The target is ferrous iron transport protein A, a small protein from Archaea, and the binder is an antibody Fv with a heavy and a light chain.

Target sequence: MKKRLYDMEYGEEGIVKSIDPAIMSHVAGMGVRVGKKIKMLTKQPIKGPVVISINRSEISLGKGIAEMIVVEV

Starting design: VH: EVKLEESGGGLVQPGGSMKLSCATSGFTFSKSFMDWVRQSPEKGLEWVAEILTERFDYATYYAESVKGRFTISRDDSKRRVYLQMNTLRAEDTGIYYCTGIPLTEYAKGYWGQGTLVTVSA VL: DVVMTQTPLSLPVSLGNQASISCRSSQSLDDDNGDTLLHWYLQKPGQSPKLLIYKVSERASGVPDRFSGSGSGTDFTLKISRVEAEDLGVYFCSQNMFLPKTFGSGTKLEIK

Modelled complex:
């Protein structure tokens, strides 16, 4: 099942399937790349950033960026 | 027809300030990331700054060489992007281009004609 | 920072002949099942750079089919099958995978 990274539930795991080219340069250097396994760690109640784990690191992504990353869960 | 037109360049002394402006038309400005890129004989093309759209809370990004000295901003109602440059140095000399990357068509990177900034005593 | 190295820096060519320009990145621009954001620009004398090729091999609107791009990983090539006078200028490669966005030093195409 594919969904936006922003739409993942707390504790859900997925694999990055696509990253919008417009935001690639803003996430690639943090290790967010197609094919990487991620896990949703925190989710702000409304329109806030999300925190994910990737490559054993915790990374915060704003809502706009997290909406432009597709994951497969 | 896409148009990007930079203005505000000129001669300035080291330590001085200058504000560049870029007027745009012919594309969906409010849904486009906007960048400044500069060109000099010594360093070639050098990315300077980027400002994202309202959807991304107008987040900004800067090259390390200008961080703390330059501020990129935008006015979506006027379809303009700006670059406030403070504490200018000789190495900031170059032609400054405004560029745009529409979110719906990332490959349509548009460039203006450039405005010359000369930092010299 | 990702360093983009172009060769040659100057490329004299006879009209009608093929030209080939190399661009090498200091780290891989590949992304598994994703796009490689490697682009080519042409800056004609007295003009600003204009997009020529995007995502390695896709021609921008209005670019003649004599221009083609190829490559992967760290090695990329722009070819012009039959050079015309209007092709003169400086060619730049760029990468948009990582911040800071970076450009090659340029290859000046000139007529022999």

The site centers on the loop and helix from Asp20 to Gly29, flanked by Arg33, Val34 and a helix carrying Gly64 to Met68. Numbering runs sequentially along each chain. Antibody residues are marked heavy or light, and unmarked residues are the target's. Every structure and outcome here is a computed prediction, with no lab measurement behind it. Each design is built on and compared with the current lead, initially the starting design.

Do heavy Glu50→Lys, heavy Leu52→Ile, light Asn33→His and light Leu37→Met make the association less stable? Heavy Glu50 hydrogen-bonds to His26, and heavy Leu52 rests against it. Light Asn33 grazes Val34, while light Leu37 meets Pro21 and Met24.

Prediction: Yes, much less stable. No reliable binding arrangement emerges. Reversing a charge beside His26 is a plausible cause, though the substitutions can't be separated.

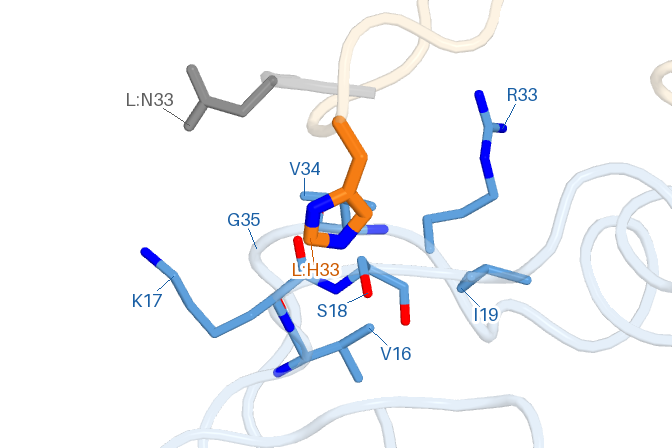
Light Asn33→His near Ser18, Ile19 and Val34, overlaid on the lead's pose, with the old side chain gray, the new one orange and target residues blue. These views use one predicted model apiece and draw its polar contacts as dashes; the description keeps to bonds found in a majority of the models.

Would I regret ordering heavy Glu50→Asp, heavy Phe56→Asp, light Leu37→Phe and light Leu99→His? Of the newly tested positions, heavy Phe56 covers Ile23, Gly64, Ile65 and Met68, and light Leu99 touches Ser25.

Prediction: Not really; binding is about the same. Heavy Asp50 hardly reaches His26, but heavy Asp56 hydrogen-bonds to the backbone of Gly64 and Ile65. Light His99 makes a backbone hydrogen bond with Ser25, and light Phe37 preserves the old contacts. Polar gains may offset lost hydrophobic packing.

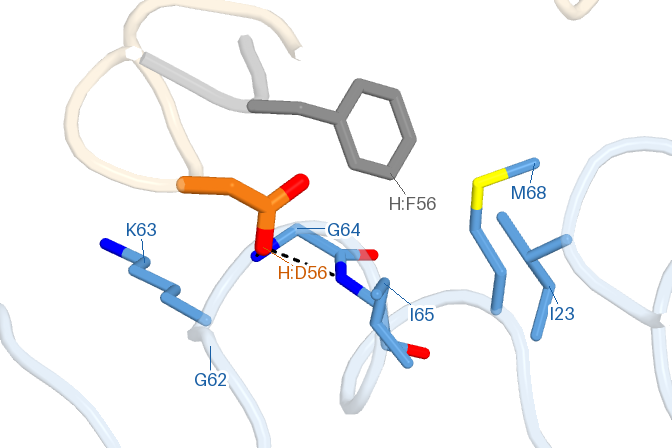
Heavy Phe56→Asp beside Ile23, Gly64, Ile65 and Met68.

Up, down or flat: binding after heavy Phe33→Gly and light Asp35→Glu? Heavy Phe33 lies against Ala22 and Ile23, while light Asp35 skims Pro21.

Prediction: Far down. Heavy Gly33 has no lasting contact, and light Glu35 only brushes Pro21 and Met24. Removing the ring probably leaves a hydrophobic patch uncovered.

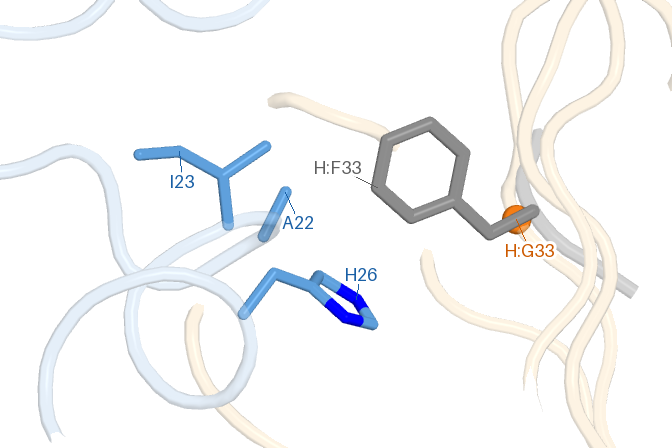
Heavy Phe33→Gly beside Ala22, Ile23 and His26.

Is the complex destabilized by heavy Leu52→Asp, heavy Leu103→Val, light Phe98→Met and light Leu99→Gln? The original residues meet His26, the fringe of Asp20 and Ala22, Ala28, and Ser25, respectively.

Prediction: Yes, severely. The antibody has no dependable placement. Trading leucines for polar side chains may weaken its hold on the central helix.

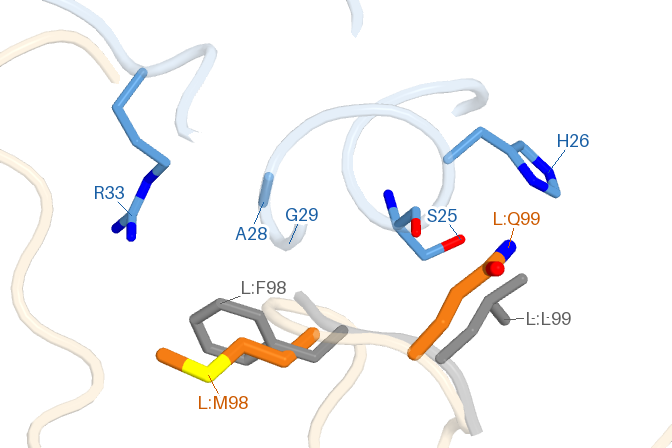
Light Phe98→Met and Leu99→Gln near Ser25, His26 and Ala28, overlaid on the lead's pose.

Would I be sorry to order heavy Arg55→Lys, heavy Thr104→Ser, light Asp35→Tyr and light Leu99→Phe? Heavy Arg55 forms a salt bridge with Glu67 and touches Met68, but sits near the like-charged Arg4. Heavy Thr104 has no steady contact, and the light residues border Pro21 and Ser25.

Prediction: Probably; binding gets worse. Heavy Lys55 keeps the bridge and light Tyr35 settles onto Pro21. However, light Phe99 loosens at Ser25 and light Asp31 loses Arg33 and Val34, which may outweigh the gain.

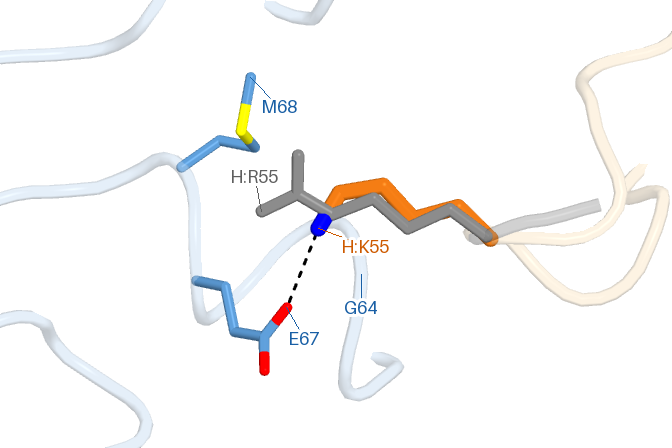
Heavy Arg55→Lys beside Gly64, Glu67 and Met68.

Which way does binding go after heavy Glu50→Thr, heavy Leu52→Tyr, heavy Tyr106→Met and light Leu37→Ile? The first pair holds His26, and the second pair touches Pro21.

Prediction: Sharply down. The model can't place the antibody with confidence. A shorter hydrogen-bonding partner and a bulkier neighbor may both suit His26 poorly.

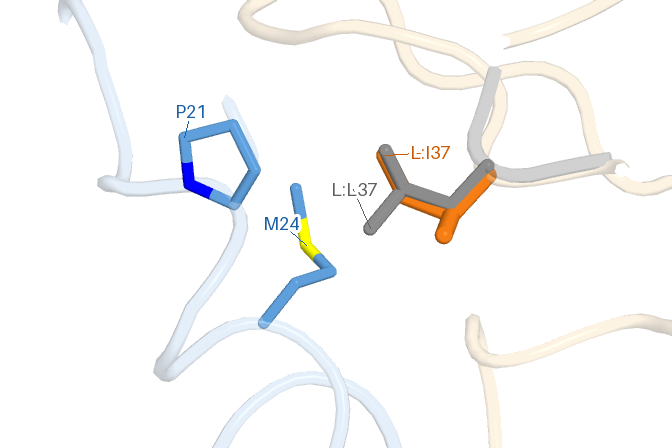
Light Leu37→Ile near Pro21 and Met24, overlaid on the lead's pose.

Do light Asp30→Glu and light Leu99→Phe loosen the association? Light Asp30 has a backbone hydrogen bond with Arg33, and light Leu99 leans on Ser25.

Prediction: Yes, it becomes less stable. Light Glu30 retains the bond, but light Phe99 again makes only glancing contact, and heavy Arg55 leaves Met68. The repeat suggests that phenylalanine fits poorly at light 99.

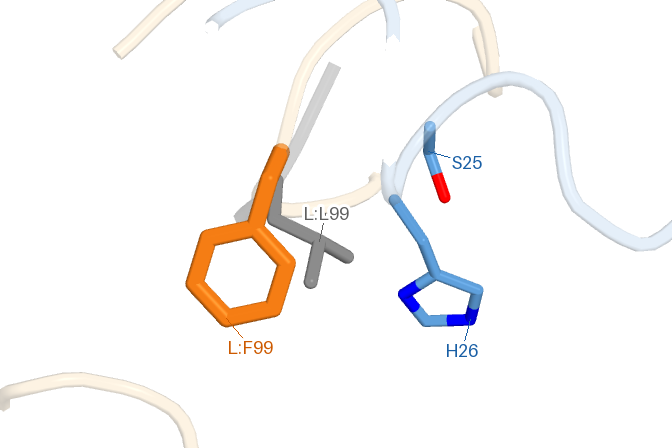
Light Leu99→Phe beside Ser25 and His26.

Are heavy Glu50→Tyr and light Leu37→Phe an order I'd regret? They replace the hydrogen-bond partner of His26 and a leucine against Pro21 and Met24.

Prediction: Probably; binding gets much worse. No trustworthy pose appears. Light Phe37 was tolerated earlier, so suspicion falls on heavy Tyr50, which removes the acid and may crowd His26.

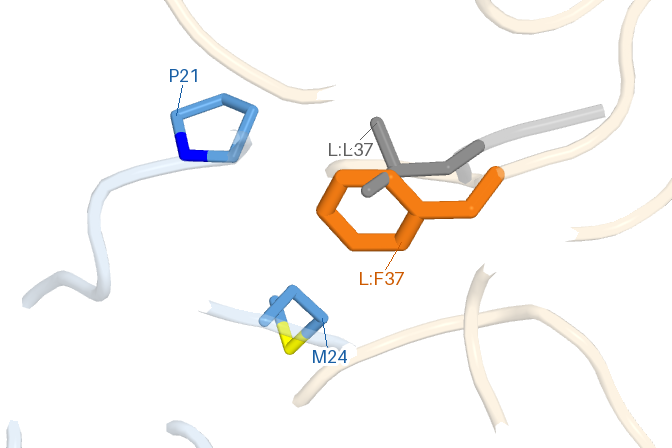
Light Leu37→Phe near Pro21 and Met24, overlaid on the lead's pose.

Up, down or flat after heavy Phe56→Arg and heavy Leu103→Gly? Heavy Phe56 covers the patch around Ile65, while heavy Leu103 brushes Asp20 and Ala22.

Prediction: Far down. The docking becomes uncertain. Arginine may be unable to accept the backbone hydrogen bonds that aspartate did, and glycine could make CDR-H3 too flexible.

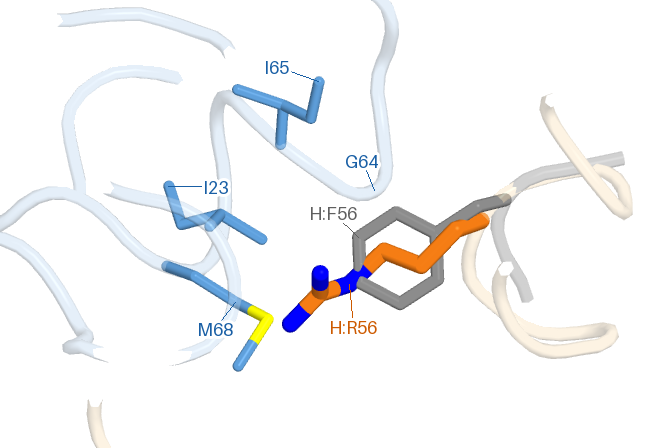
Heavy Phe56→Arg near Ile23, Gly64, Ile65 and Met68, overlaid on the lead's pose.

Do heavy Arg55→Phe and light Asp31→Phe make the association less stable? The old residues form salt bridges with Glu67 and Arg33, respectively, and light Asp31 also holds Val34.

Prediction: No, stability is about the same. Heavy Phe55 lies along Gly64, Glu67 and Met68, and light Phe31 against Met24 and Arg33, although light Leu37 loses its contacts. Aromatic packing seems able to stand in for these bridges.

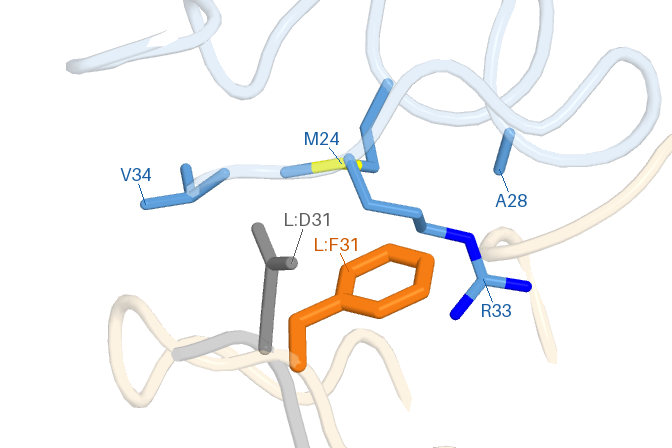
Light Asp31→Phe beside Met24, Arg33 and Val34.

Would I regret heavy Leu52→Ile, light Asp31→Leu, light Phe98→Ile and light Leu99→Thr? The existing residues contact His26, Arg33 and Val34, Ala28, and Ser25, respectively.

Prediction: Probably; binding is far weaker. No convincing complex forms. Isoleucine and threonine branch close to the backbone and may fit the helix surface poorly.

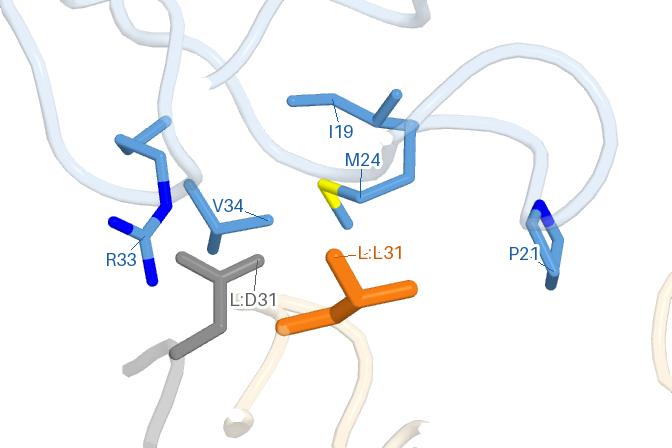
Light Asp31→Leu near Met24, Arg33 and Val34, overlaid on the lead's pose.

Where does binding go with heavy Phe33→Met, heavy Arg55→Met, light Asn33→Leu and light Leu99→Ser? The heavy residues meet Ala22, Ile23, Glu67 and Met68. The light ones graze Val34 and touch Ser25.

Prediction: Steeply down. The pose is unresolved, so contacts offer no explanation, though this is another design without the ring at heavy 33.

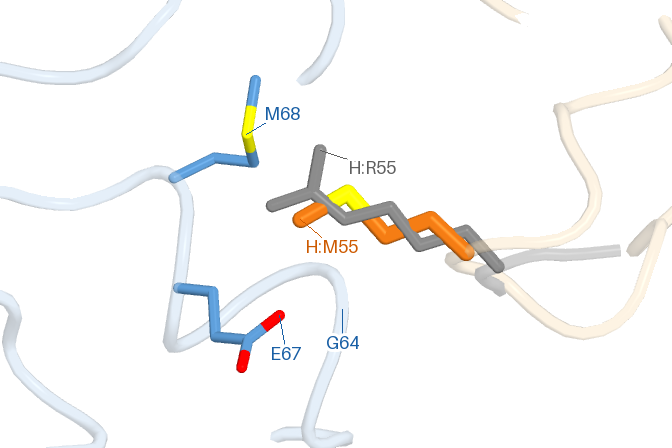
Heavy Arg55→Met beside Gly64, Glu67 and Met68.

Is the association weakened by heavy Phe56→Leu, heavy Leu103→Ile, heavy Tyr106→Phe and light Phe98→Leu? The originals sit by the Ile23 and Ile65 patch, Asp20 and Ala22, Pro21, and Ala28, respectively.

Prediction: Yes, it becomes less stable. Most contacts survive, but heavy Leu56 misses Ile23 and heavy Arg55 loses Met68. Smaller hydrophobic side chains probably fill the interface less completely.

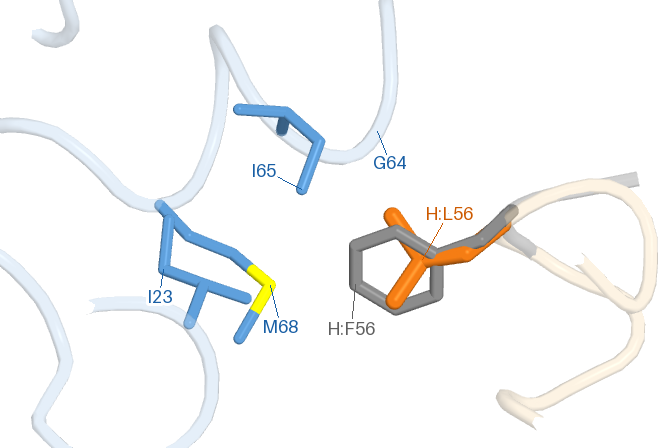
Heavy Phe56→Leu beside Ile23, Gly64, Ile65 and Met68.

Would I regret ordering heavy Lys108→Met and light Phe98→Trp? Heavy Lys108 has no consistent target contact, while light Phe98 rests on Ala28.

Prediction: No, binding improves. Light Trp98 covers Gly29 as well as Ala28, heavy Phe33 shifts from Ile23 to His26, and heavy Tyr106 gains Ala22. Light Asp31 loses its salt bridge. Broader packing may help, but heavy Met108 could also act indirectly despite making no steady contact. This design becomes the current lead.

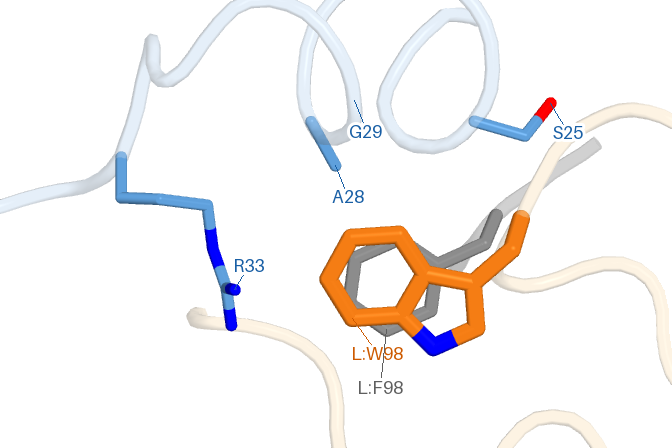
Light Phe98→Trp beside Ala28 and Gly29.

Up, down or flat after heavy Arg55→Lys, light Asp32→Lys, light Asn96→Glu and light Trp98→Phe? In this lead, light Asp32 bridges to Arg33 and contacts Met24 and Val34. Heavy Arg55 pairs with Glu67, light Asn96 skims Ser25, and light Trp98 spans Ala28 and Gly29.

Prediction: Down. Heavy Lys55 keeps its bridge, but light Lys32 retains only Val34, light Phe98 gives up Gly29, and light Asn33 loses a hydrogen bond to Ile19. Placing a positive charge near Arg33 is a likely cost.

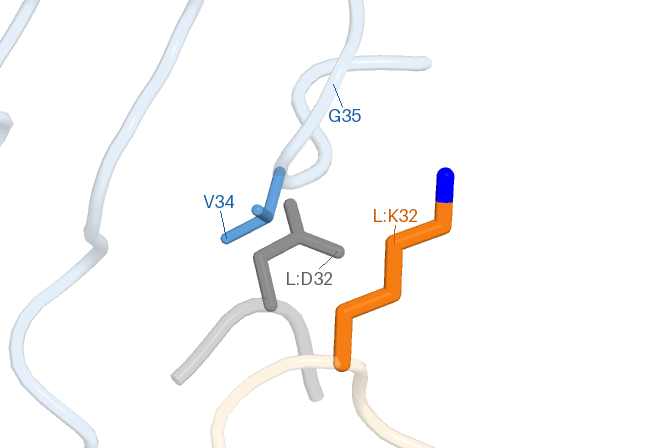
Light Asp32→Lys near Val34 and Gly35, with the earlier binder overlaid on the new pose.

Do heavy Leu52→Pro and light Asn96→Thr make the complex less stable? Heavy Leu52 supports His26, and light Asn96 is at the edge of Ser25.

Prediction: Yes, much less stable. Heavy Pro52 loses His26, the pose shifts, and heavy Phe33 leaves Ala22. Light Thr96 still just grazes Ser25, so proline, which may also distort CDR-H2, is the likelier cause.

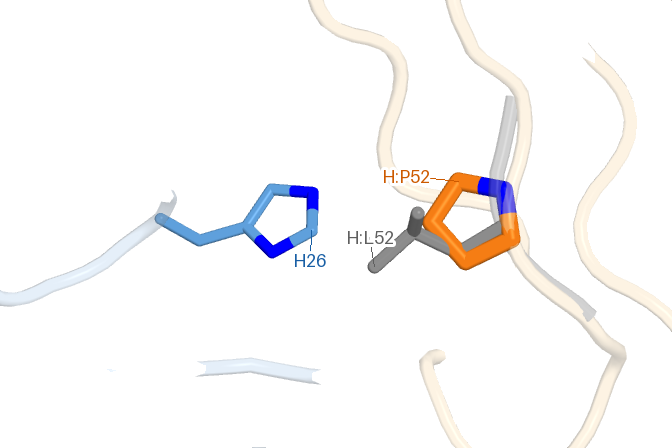
Heavy Leu52→Pro beside His26.

Would I be sorry to order light Asn33→Gln, Asn96→Arg, Trp98→Phe and Lys101→Leu? Light Asn33 hydrogen-bonds to the Ile19 backbone, light Asn96 skims Ser25, light Trp98 covers Ala28 and Gly29, and light Lys101 has no regular contact.

Prediction: No, binding improves. Light Gln33 keeps the bond and adds packing against Ser18, Ile19 and Val34. Light Arg96 hydrogen-bonds to the backbone of Pro21 and Ala22, while light Leu101 brushes Ser25. Light Phe98 gives up Gly29, so tryptophan is apparently dispensable. The longer polar side chains probably help by reaching more of the target. This design becomes the current lead.

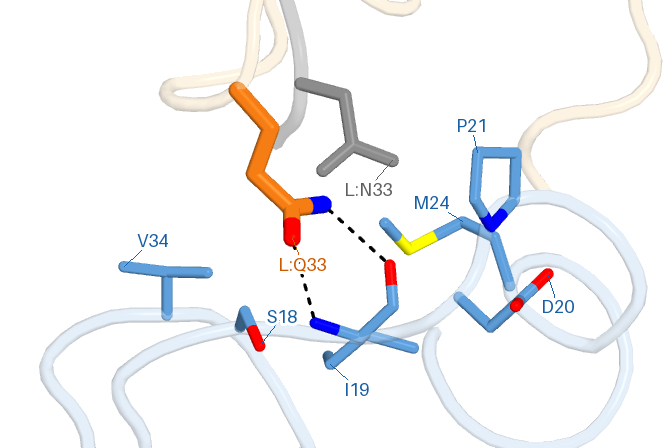
Light Asn33→Gln beside Ser18, Ile19 and Val34.

That lead is the best design overall, with a confidently modelled interface and far better predicted binding than the start. It carries heavy Lys108→Met and light Asn33→Gln, Asn96→Arg and Lys101→Leu.

Final design: VH: EVKLEESGGGLVQPGGSMKLSCATSGFTFSKSFMDWVRQSPEKGLEWVAEILTERFDYATYYAESVKGRFTISRDDSKRRVYLQMNTLRAEDTGIYYCTGIPLTEYAMGYWGQGTLVTVSA VL: DVVMTQTPLSLPVSLGNQASISCRSSQSLDDDQGDTLLHWYLQKPGQSPKLLIYKVSERASGVPDRFSGSGSGTDFTLKISRVEAEDLGVYFCSQRMFLPLTFGSGTKLEIK

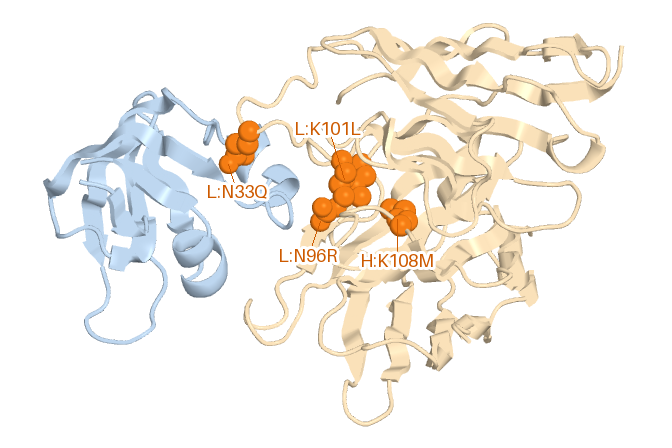
The whole final complex, with the target pale blue, the binder pale orange and side chains that differ from the start as orange spheres.

For this target, the predictions favor surrounding His26 with an acid at heavy 50, leucine at heavy 52 and an aromatic ring at heavy 33, supported by heavy Tyr61. They favor nonpolar cover along the central loop and helix: heavy Tyr106 and light Leu37 at Pro21, light Met97 at Met24, light Leu99 at Ser25, and phenylalanine or tryptophan at light 98 over Ala28. Long hydrogen-bond donors, light Gln33 and Arg96, suit the backbone from Ile19 to Ala22.

The flanks look more forgiving. Heavy Arg55 and Phe56 serve the helix around Ile65, but phenylalanine at heavy 55 and aspartate at heavy 56 each appear in designs with about unchanged predicted binding. Since substitutions always came in groups, the cautions are inferences: avoid replacing heavy Leu52 or Phe33, removing the acid at heavy 50, putting phenylalanine at light 99, or adding positive charge at heavy 56 or light 32.